Designing a minibinder for a bacterial DUF507 protein

A tryptophan closes the chain of the target, a bacterial DUF507 domain-containing protein. It lies in a loop beside a largely helical site that mixes aromatic and aliphatic side chains with charged ones. All structures and binding effects here are computed predictions, and none comes from an experiment.

Target sequence: MSISEDRISHLAHRIYDRLWKDDLADFADERQALHCLKEGIASFFAVAGEVDAAVRRKLASYSQAKVPGSRDYEILYQKFYQEEMAKRKW

Starting binder sequence: SEEKRKKYRRILRENSEEIEEIEEKLEKIEEEEEEEEEEEEELEELLEELLIIFLENLIIAYRLGNGPDAIELKKTLEEIKKILKRLVAKLFKQ

Modelled complex:
Amino acid sequence: MSISEDRISHLAHRIYDRLWKDDLADFADERQALHCLKEGIASFFAVAGEVDAAVRRKLASYSQAKVPGSRDYEILYQKFYQEEMAKRKW
Amino acid sequence: SEEKRKKYRRILRENSEEIEEIEEKLEKIEEEEEEEEEEEEELEELLEELLIIFLENLIIAYRLGNGPDAIELKKTLEEIKKILKRLVAKLFKQ
């Protein structure tokens, strides 16, 4: 699934506001800080999408006994998702 | 300074409580059968809350540098990453 630009902007502002509330937002350029937050969020979800695709391809190459939606599929999906994320140093 | 470290410890404690609440909600979602659209909205909100906490803890870790507090915070950051991966995996699987 992909995250909308509006959702990314909303999350970036929520993060910025939380950092400001906790006196952790000592950025010299507020607009640049928000831009960096938006880019980081977008990058995270792009990586998450790439990992999802890789895991689905790996599972599709396996035995037909693993049907999407089954508990066995879900268990392996979670396992492979963790492994794929770790390869990307997440 | 001692004042900053005391503030950081307070923030980290509050964040840990929020992480526990997030994990409890995720466990309930995983146990309960709900409509896919409602489950997705709940998962997205939990993911957003956890990302906010993750980044705040990461910034504090950067400011603390090295030491006993940083070691403990590093363990917490790894725990958060595991929950993040679990949440994201559930969202994309749907």
């Amino acid at each position: 699934m992909s995250i909308s630009e509006d959702r990314i902007s909303h999350l970036a502002h929520r993060i910025y506001d939380r950092l400001w509330k906790d006196d952790l937002a000592d950025f010299a350029d507020e607009r640049q800080a928000l831009h960096c937050l938006k880019e980081g969020i977008a990058s995270f979800f792009a990586v998450a999408g790439e990992v999802d695709a890789a895991v689905r391809r790996k599972l599709a190459s396996y035995s037909q006994a693993k049907v999407p939606g089954s508990r066995d599929y879900e268990i392996l999906y979670q396992k492979f998702y963790q492994e794929e994320m770790a390869k990307r140093k997440w | 300074s001692e004042e900053k470290r005391k503030k950081y410890r307070r923030i980290l404690r509050e964040n840990s409580e929020e992480i526990e609440e997030i994990e409890e909600k995720l466990e309930k979602i995983e146990e309960e059968e709900e409509e896919e659209e409602e489950e997705e909205e709940e998962l997205e909100e939990l993911l957003e809350e956890l990302l906010i906490i993750f980044l705040e803890n990461l910034i504090i870790a950067y400011r603390l540098g090295n030491g006993p507090d940083a070691i403990e915070l590093k363990k917490t950051l790894e725990e958060i990453k595991k929950i993040l991966k679990r949440l994201v995996a559930k969202l994309f699987k749907q």

The binder has 94 residues and meets the target with three helices. Every swap is in the binder, and each mutant is built from and compared with the incumbent, the best design so far, which changes only when a mutant beats it.

What does Glu56Ser do in the second helix?

Result: Predicted binding is reduced. Binder Glu56 forms a salt bridge with target Arg18 and lies against target Leu19, Asp22 and Leu24. Serine loses the bridge and only grazes the others, which probably outweighs any relief from removing a negative charge near Asp22.

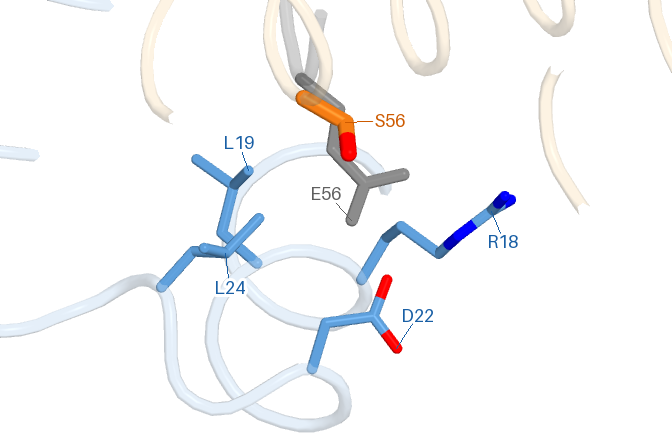
Glu56Ser near target Arg18, Leu19, Asp22 and Leu24, with the old side chain gray, the new one orange and target residues blue. The close-ups each come from a single predicted structure, whose polar contacts are dashed; the text goes by what most predictions agree on, which may be fewer bonds.

How does that swap fare within Tyr8Pro/Glu18Arg/Glu56Ser?

Result: The mutant scores far below the incumbent. No reliable bound arrangement emerges. Binder Glu18 and Glu56 both pair with target Arg18, and these swaps remove both acids while introducing a like charge. Proline may also disturb the first helix.

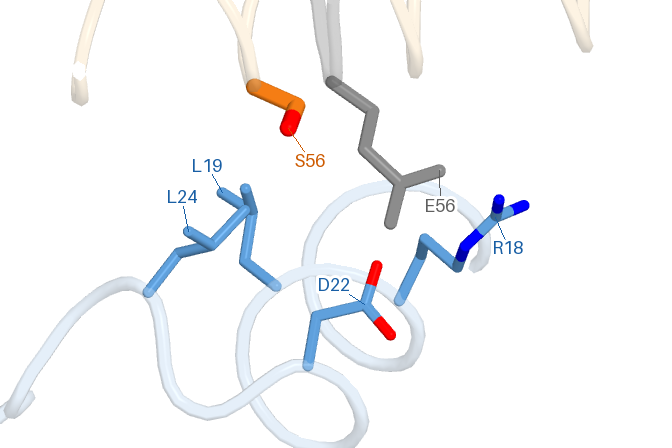
Glu56Ser with target Arg18, Leu19, Asp22 and Leu24.

What about Glu40Val/Glu45Pro/Ala89Gly, across the second and third helices?

Result: The combination is computed to be unfavorable. Binder position 40 has little contact either way, but Pro45 gives up a salt bridge to target Arg14. Gly89 trades contact with target Tyr77 and Tyr81 for a backbone hydrogen bond to target Gln78. Proline and glycine both tend to destabilize helices, which may contribute.

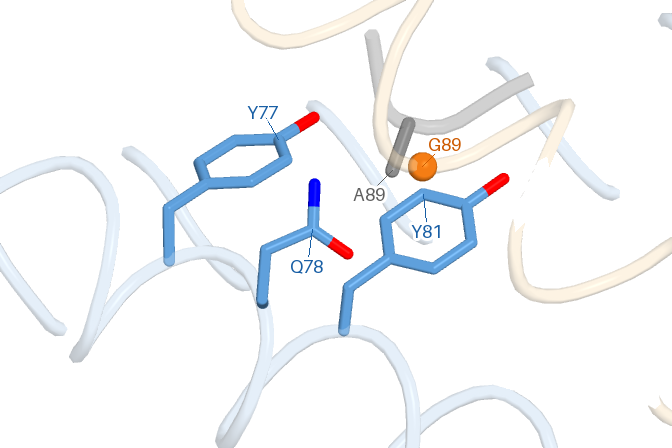
Ala89Gly with target Tyr77, Gln78 and Tyr81.

How does Glu48Leu/Glu56Tyr/Phe92Met compare?

Result: It is predicted to bind far worse. The model cannot place it with confidence. The swaps remove salt bridges from binder Glu48 to target Arg7 and Arg14 and from binder Glu56 to target Arg18, along with the ring that rests against target Met1, Ala48, Gly49 and Asp52.

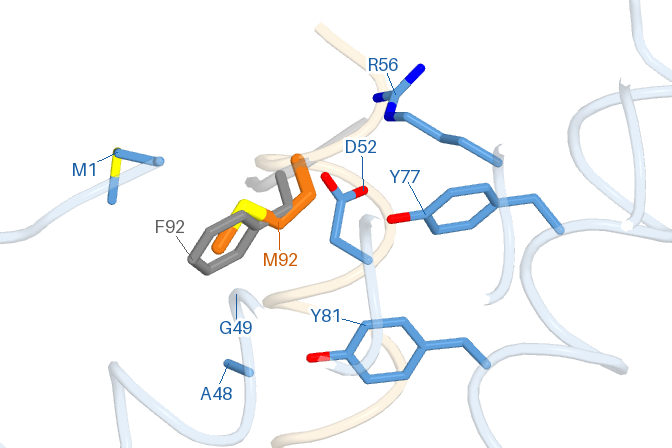
Phe92Met with target Met1, Ala48, Gly49, Asp52 and Arg56.

What does Glu56Tyr do alone?

Result: The swap is predicted to impair binding greatly. Tyrosine touches target Arg18, Leu19, Asp22 and Leu24 and hydrogen bonds to Asp22, but cannot form the Arg18 salt bridge. Binder Glu45 also loses its bridge to target Arg14. With both small and large neutral replacements faring poorly, the charge seems to matter.

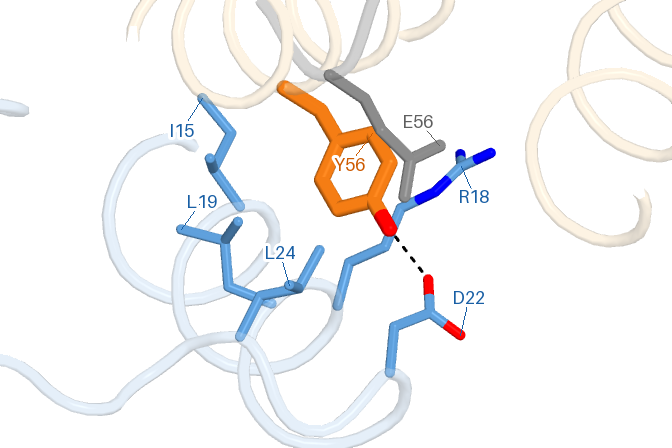
Glu56Tyr with target Arg18, Leu19, Asp22 and Leu24.

What follows from Ile59Gln, a turn farther along?

Result: Predicted binding is essentially unchanged. Isoleucine touches target Leu19, whereas glutamine touches target Leu24. This position apparently tolerates a polar side chain.

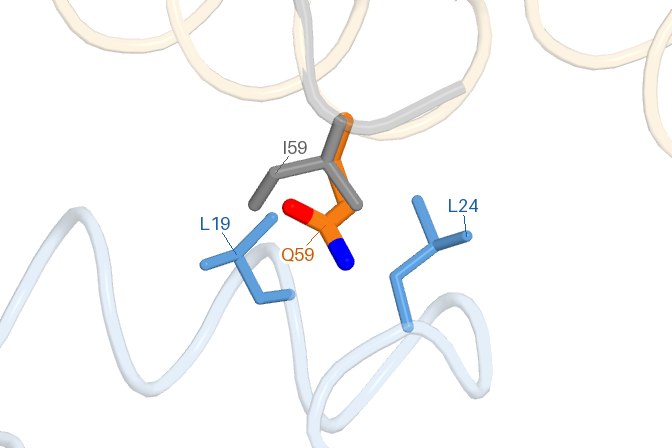
Ile59Gln with target Leu19 and Leu24.

What happens when Lys85Glu reverses a charge in the third helix?

Result: The swap is predicted to improve binding, and this mutant becomes the incumbent. The lysine lies against target Gln82, Met85 and Trp90 and hydrogen bonds to the Trp90 backbone. Glutamate keeps the Met85 contact and makes its own hydrogen bond to Trp90. Binder Phe54 now reaches that tryptophan, and binder Lys81 takes over the bond to its backbone. The gain may come from this fuller hold on the target's tail.

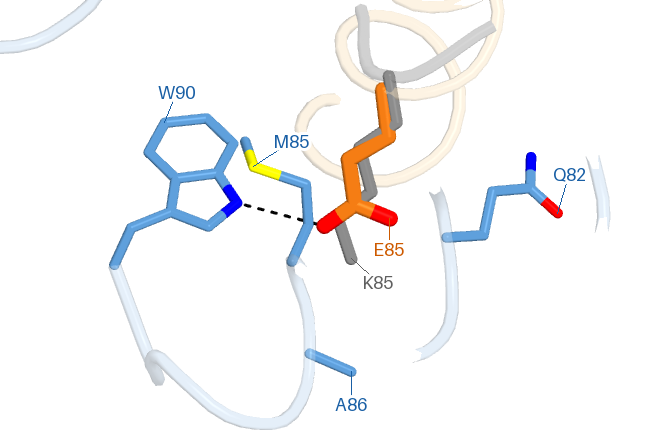
Lys85Glu with target Gln82, Met85, Ala86 and Trp90.

Where does Glu56Met/Glu85Asp/Phe92Leu stand?

Result: It scores below the incumbent. Binder Met56 touches target Arg18 without a salt bridge, and the shorter binder Asp85 loses the hydrogen bond to target Trp90. Binder Leu92 keeps most of the phenylalanine's neighbors, exchanging target Gly49 for Tyr81. The lost polar bonds are plausible causes, though the swaps cannot be separated.

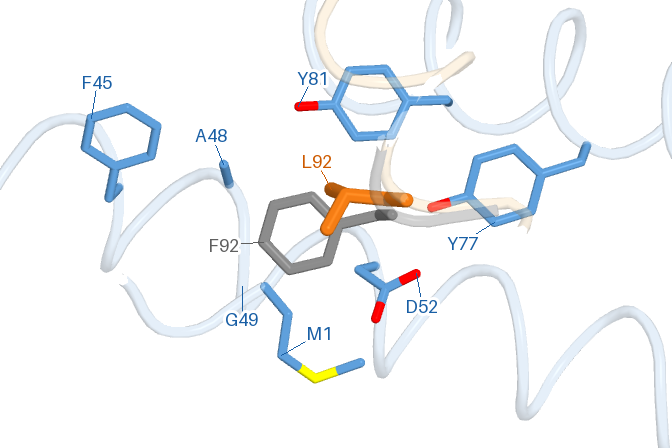
Phe92Leu with target Met1, Ala48, Gly49, Asp52 and Tyr81.

What comes of Glu45Leu/Leu51Met/Ile60Glu, all in the second helix?

Result: Predicted binding is sharply reduced. No dependable complex is found. In the incumbent, binder Glu45 pairs with target Arg14, Leu51 meets target Phe44 and Phe45, and Ile60 rests on target Leu24. Putting a charge against that leucine could be costly, but no swap is isolated.

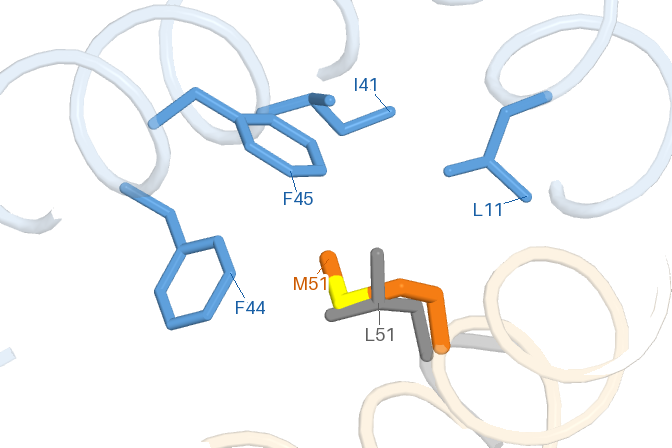
Leu51Met with target Leu11, Ile41, Phe44 and Phe45.

What is the effect of Arg86Gln in the third helix?

Result: It is computed to be about neutral. Both side chains only brush target Gln78 and Gln82, so there is probably little to lose or gain.

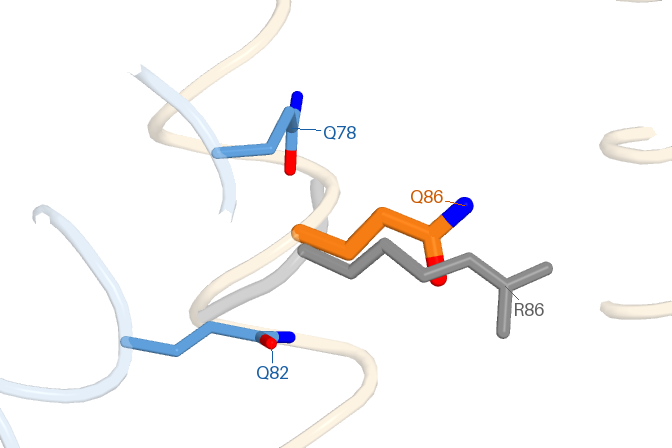
Arg86Gln with target Gln78 and Gln82.

And Arg63Lys, late in the second helix?

Result: The mutant scores about level with the incumbent. Lysine keeps the salt bridge to target Asp26 and the contact with target Leu24. It drops arginine's hydrogen bond to the Leu24 backbone, which appears dispensable.

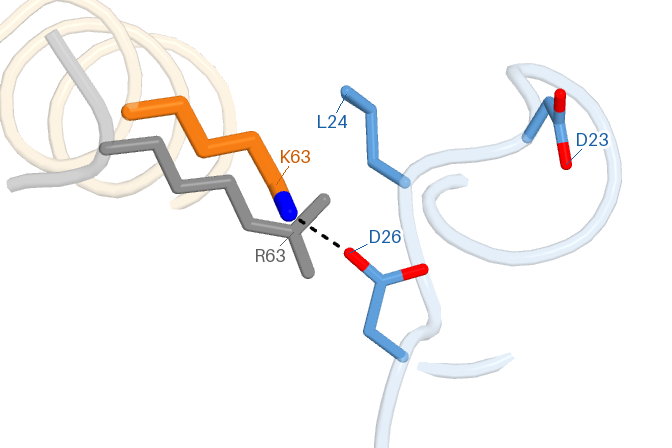
Arg63Lys with target Asp23, Leu24 and Asp26.

How does Glu48Val/Ala89Val/Lys93Arg turn out?

Result: The set is computed to be strongly unfavorable. Binder Val48 still touches target Leu11 but forfeits the salt bridges to target Arg7 and Arg14. Binder Val89 adds contact with target Tyr77, while Arg93 loses it and keeps the bridge to target Glu74. Removing the acid at 48 is a likely cost, though it is never tested alone.

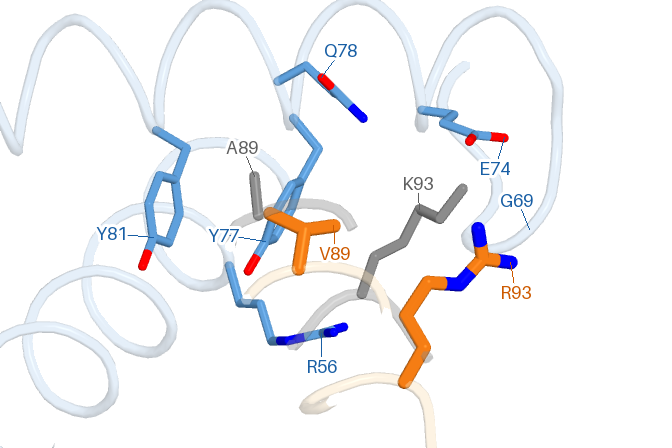
Lys93Arg and Ala89Val with target Glu74, Tyr77, Gln78 and Tyr81.

What does Val88Ala do in the third helix?

Result: The mutant is predicted to bind better and is the new incumbent. Valine touches target Phe44 and Tyr81. Alanine keeps only Tyr81, and binder Leu47 gains contact with Phe44. The smaller, helix-friendly residue may let the surfaces settle together more comfortably.

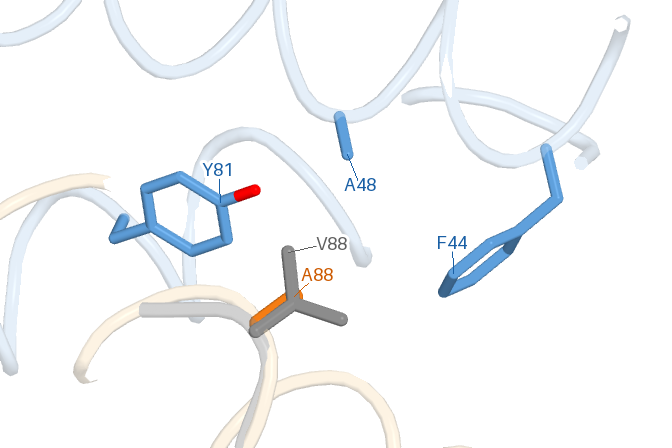
Val88Ala with target Phe44, Ala48 and Tyr81.

What about Glu44Met/Arg63Lys/Lys93Leu?

Result: Predicted binding is improved, and all three swaps carry forward. Binder Met44 gives up a salt bridge to target Arg7 but lies along it and target Met1 and Phe45, while binder Glu41 picks up the bridge. Binder Leu93 loses a salt bridge to target Glu74 and a backbone hydrogen bond to target Arg56, but nestles against target Tyr73, Glu74 and Tyr77. Since Arg63Lys alone changes little, the gain probably comes from one or both new hydrophobic side chains meeting aromatic surfaces.

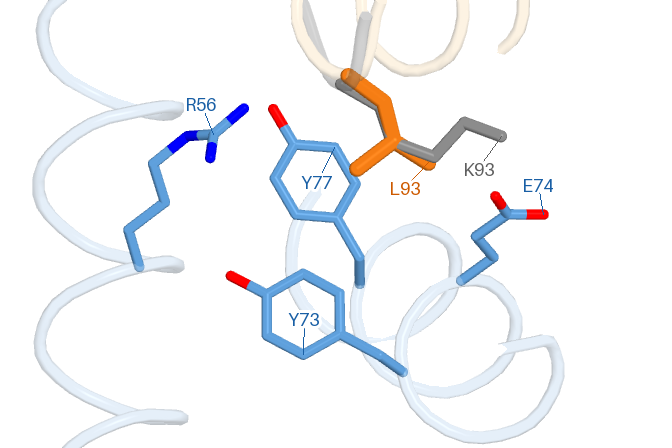
Lys93Leu with target Arg56, Tyr73, Glu74 and Tyr77.

What does Glu18Asp do in the first helix?

Result: Predicted binding stays about the same. The shorter acid loses the salt bridge to target Arg18 and finds no lasting partner. That bridge seems expendable, perhaps because binder Glu56 also pairs with the arginine.

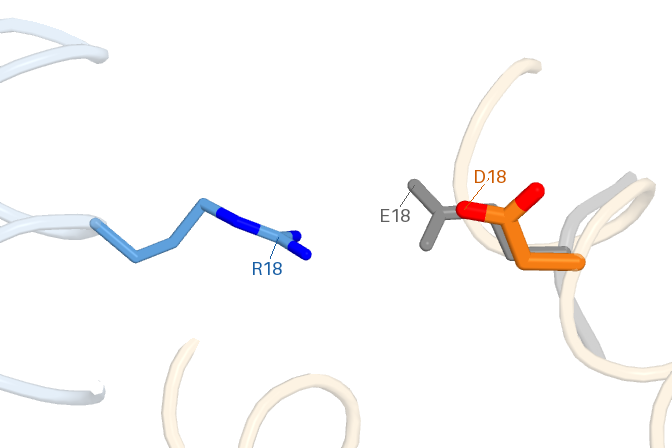
Glu18Asp with target Arg18.

How does Phe54Arg/Leu84Met/Glu85Arg fare?

Result: It scores far below the incumbent. All three original binder residues touch target Trp90. Arg54 loses that contact, while Met84 keeps it and adds target Phe44. Arg85 bonds to the Trp90 backbone, as the original lysine does, and to target Tyr81 and Gln82. Farther off, binder Met44 and Leu47 lose contact with target Phe45 and Phe44, respectively. The lost hydrophobic contacts and added positive charge may both count.

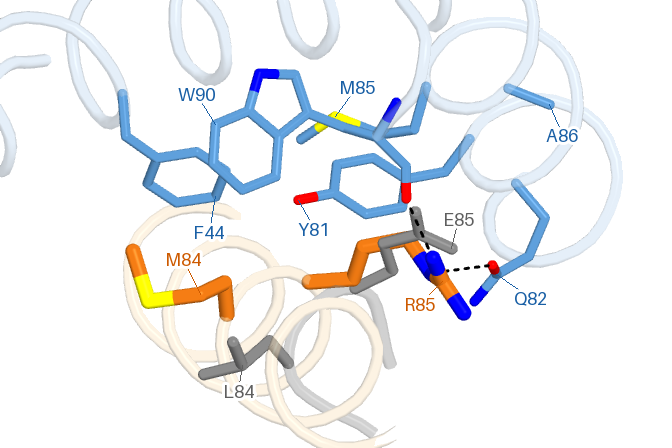
Glu85Arg and Leu84Met with target Phe44, Tyr81, Gln82, Met85 and Trp90.

What follows from Asn15Asp/Glu18Gln/Leu51Phe?

Result: Together they are computed to be roughly neutral. Binder Asp15 turns a hydrogen bond with target Arg18 into a salt bridge as Gln18 gives one up. Binder Phe51 keeps target Phe44 and adds target Ile41, with no evident net benefit.

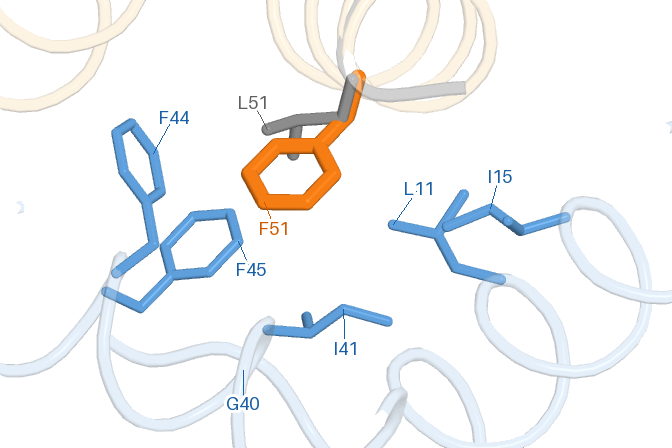
Leu51Phe with target Ile41, Phe44 and Phe45.

What does Arg86Gly do?

Result: Predicted binding is about unchanged. Binder Arg86 now makes a backbone hydrogen bond to target Gln78, which glycine loses, only skimming target Gln82. As with glutamine here, the side chain seems to matter little.

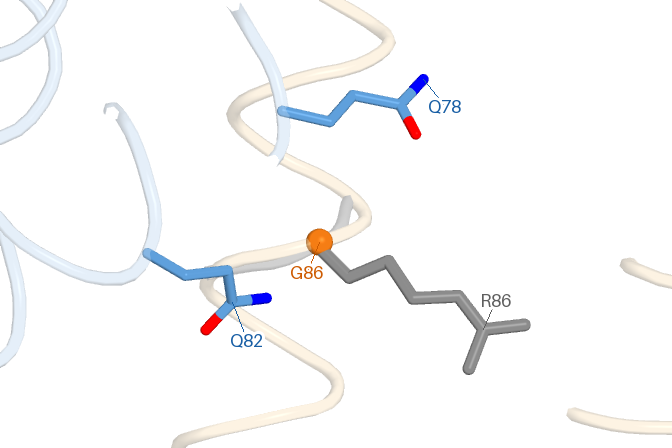
Arg86Gly with target Gln78 and Gln82.

The best design overall carries Glu44Met/Arg63Lys/Lys85Glu/Val88Ala/Lys93Leu. It is predicted to bind far better than the start, with a confidently modelled interface.

Final binder sequence: SEEKRKKYRRILRENSEEIEEIEEKLEKIEEEEEEEEEEEEELMELLEELLIIFLENLIIAYKLGNGPDAIELKKTLEEIKKILERLAAKLFLQ

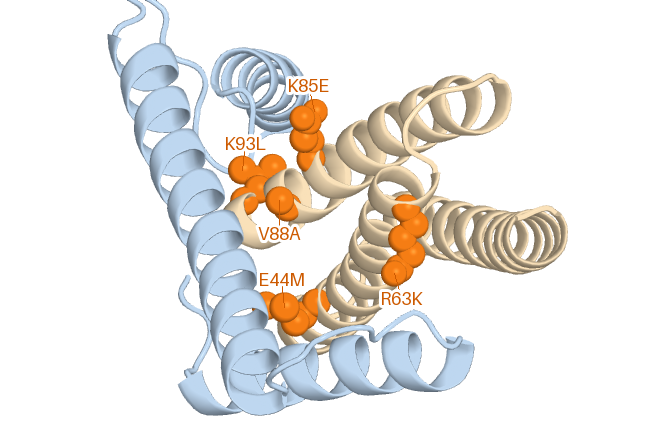
The final complex, with the target pale blue, the binder pale orange and side chains that differ from the start as orange spheres.

The predictions favor a binder that meets the target's arginines with acids. Glutamate at binder position 56, facing target Arg18, has the clearest support, and mutants lacking Glu48, which bridges target Arg7 and Arg14, also fare badly, though always with other swaps. Between these acids, binder Ile52 lies on target Leu11 and Ile15, with Leu47 and Leu51 nearby on target Phe44.

Around target Trp90, the predictions favor glutamate at binder position 85, with hydrophobic Phe54 and Leu84 alongside. They prefer small alanine at 88 against target Tyr81 and, as a pair, Met44 by target Phe45 and Leu93 by target Tyr73 and Tyr77. Binder Phe92 stays against target Ala48 and Gly49. Binder positions 18, 59 and 86 tolerate the single swaps tried, and 63 accepts either arginine or lysine opposite target Asp26. The predictions argue against neutralizing Glu56 and, less conclusively, against removing Glu48, placing prolines in the helices or putting arginines around the target's terminal tryptophan.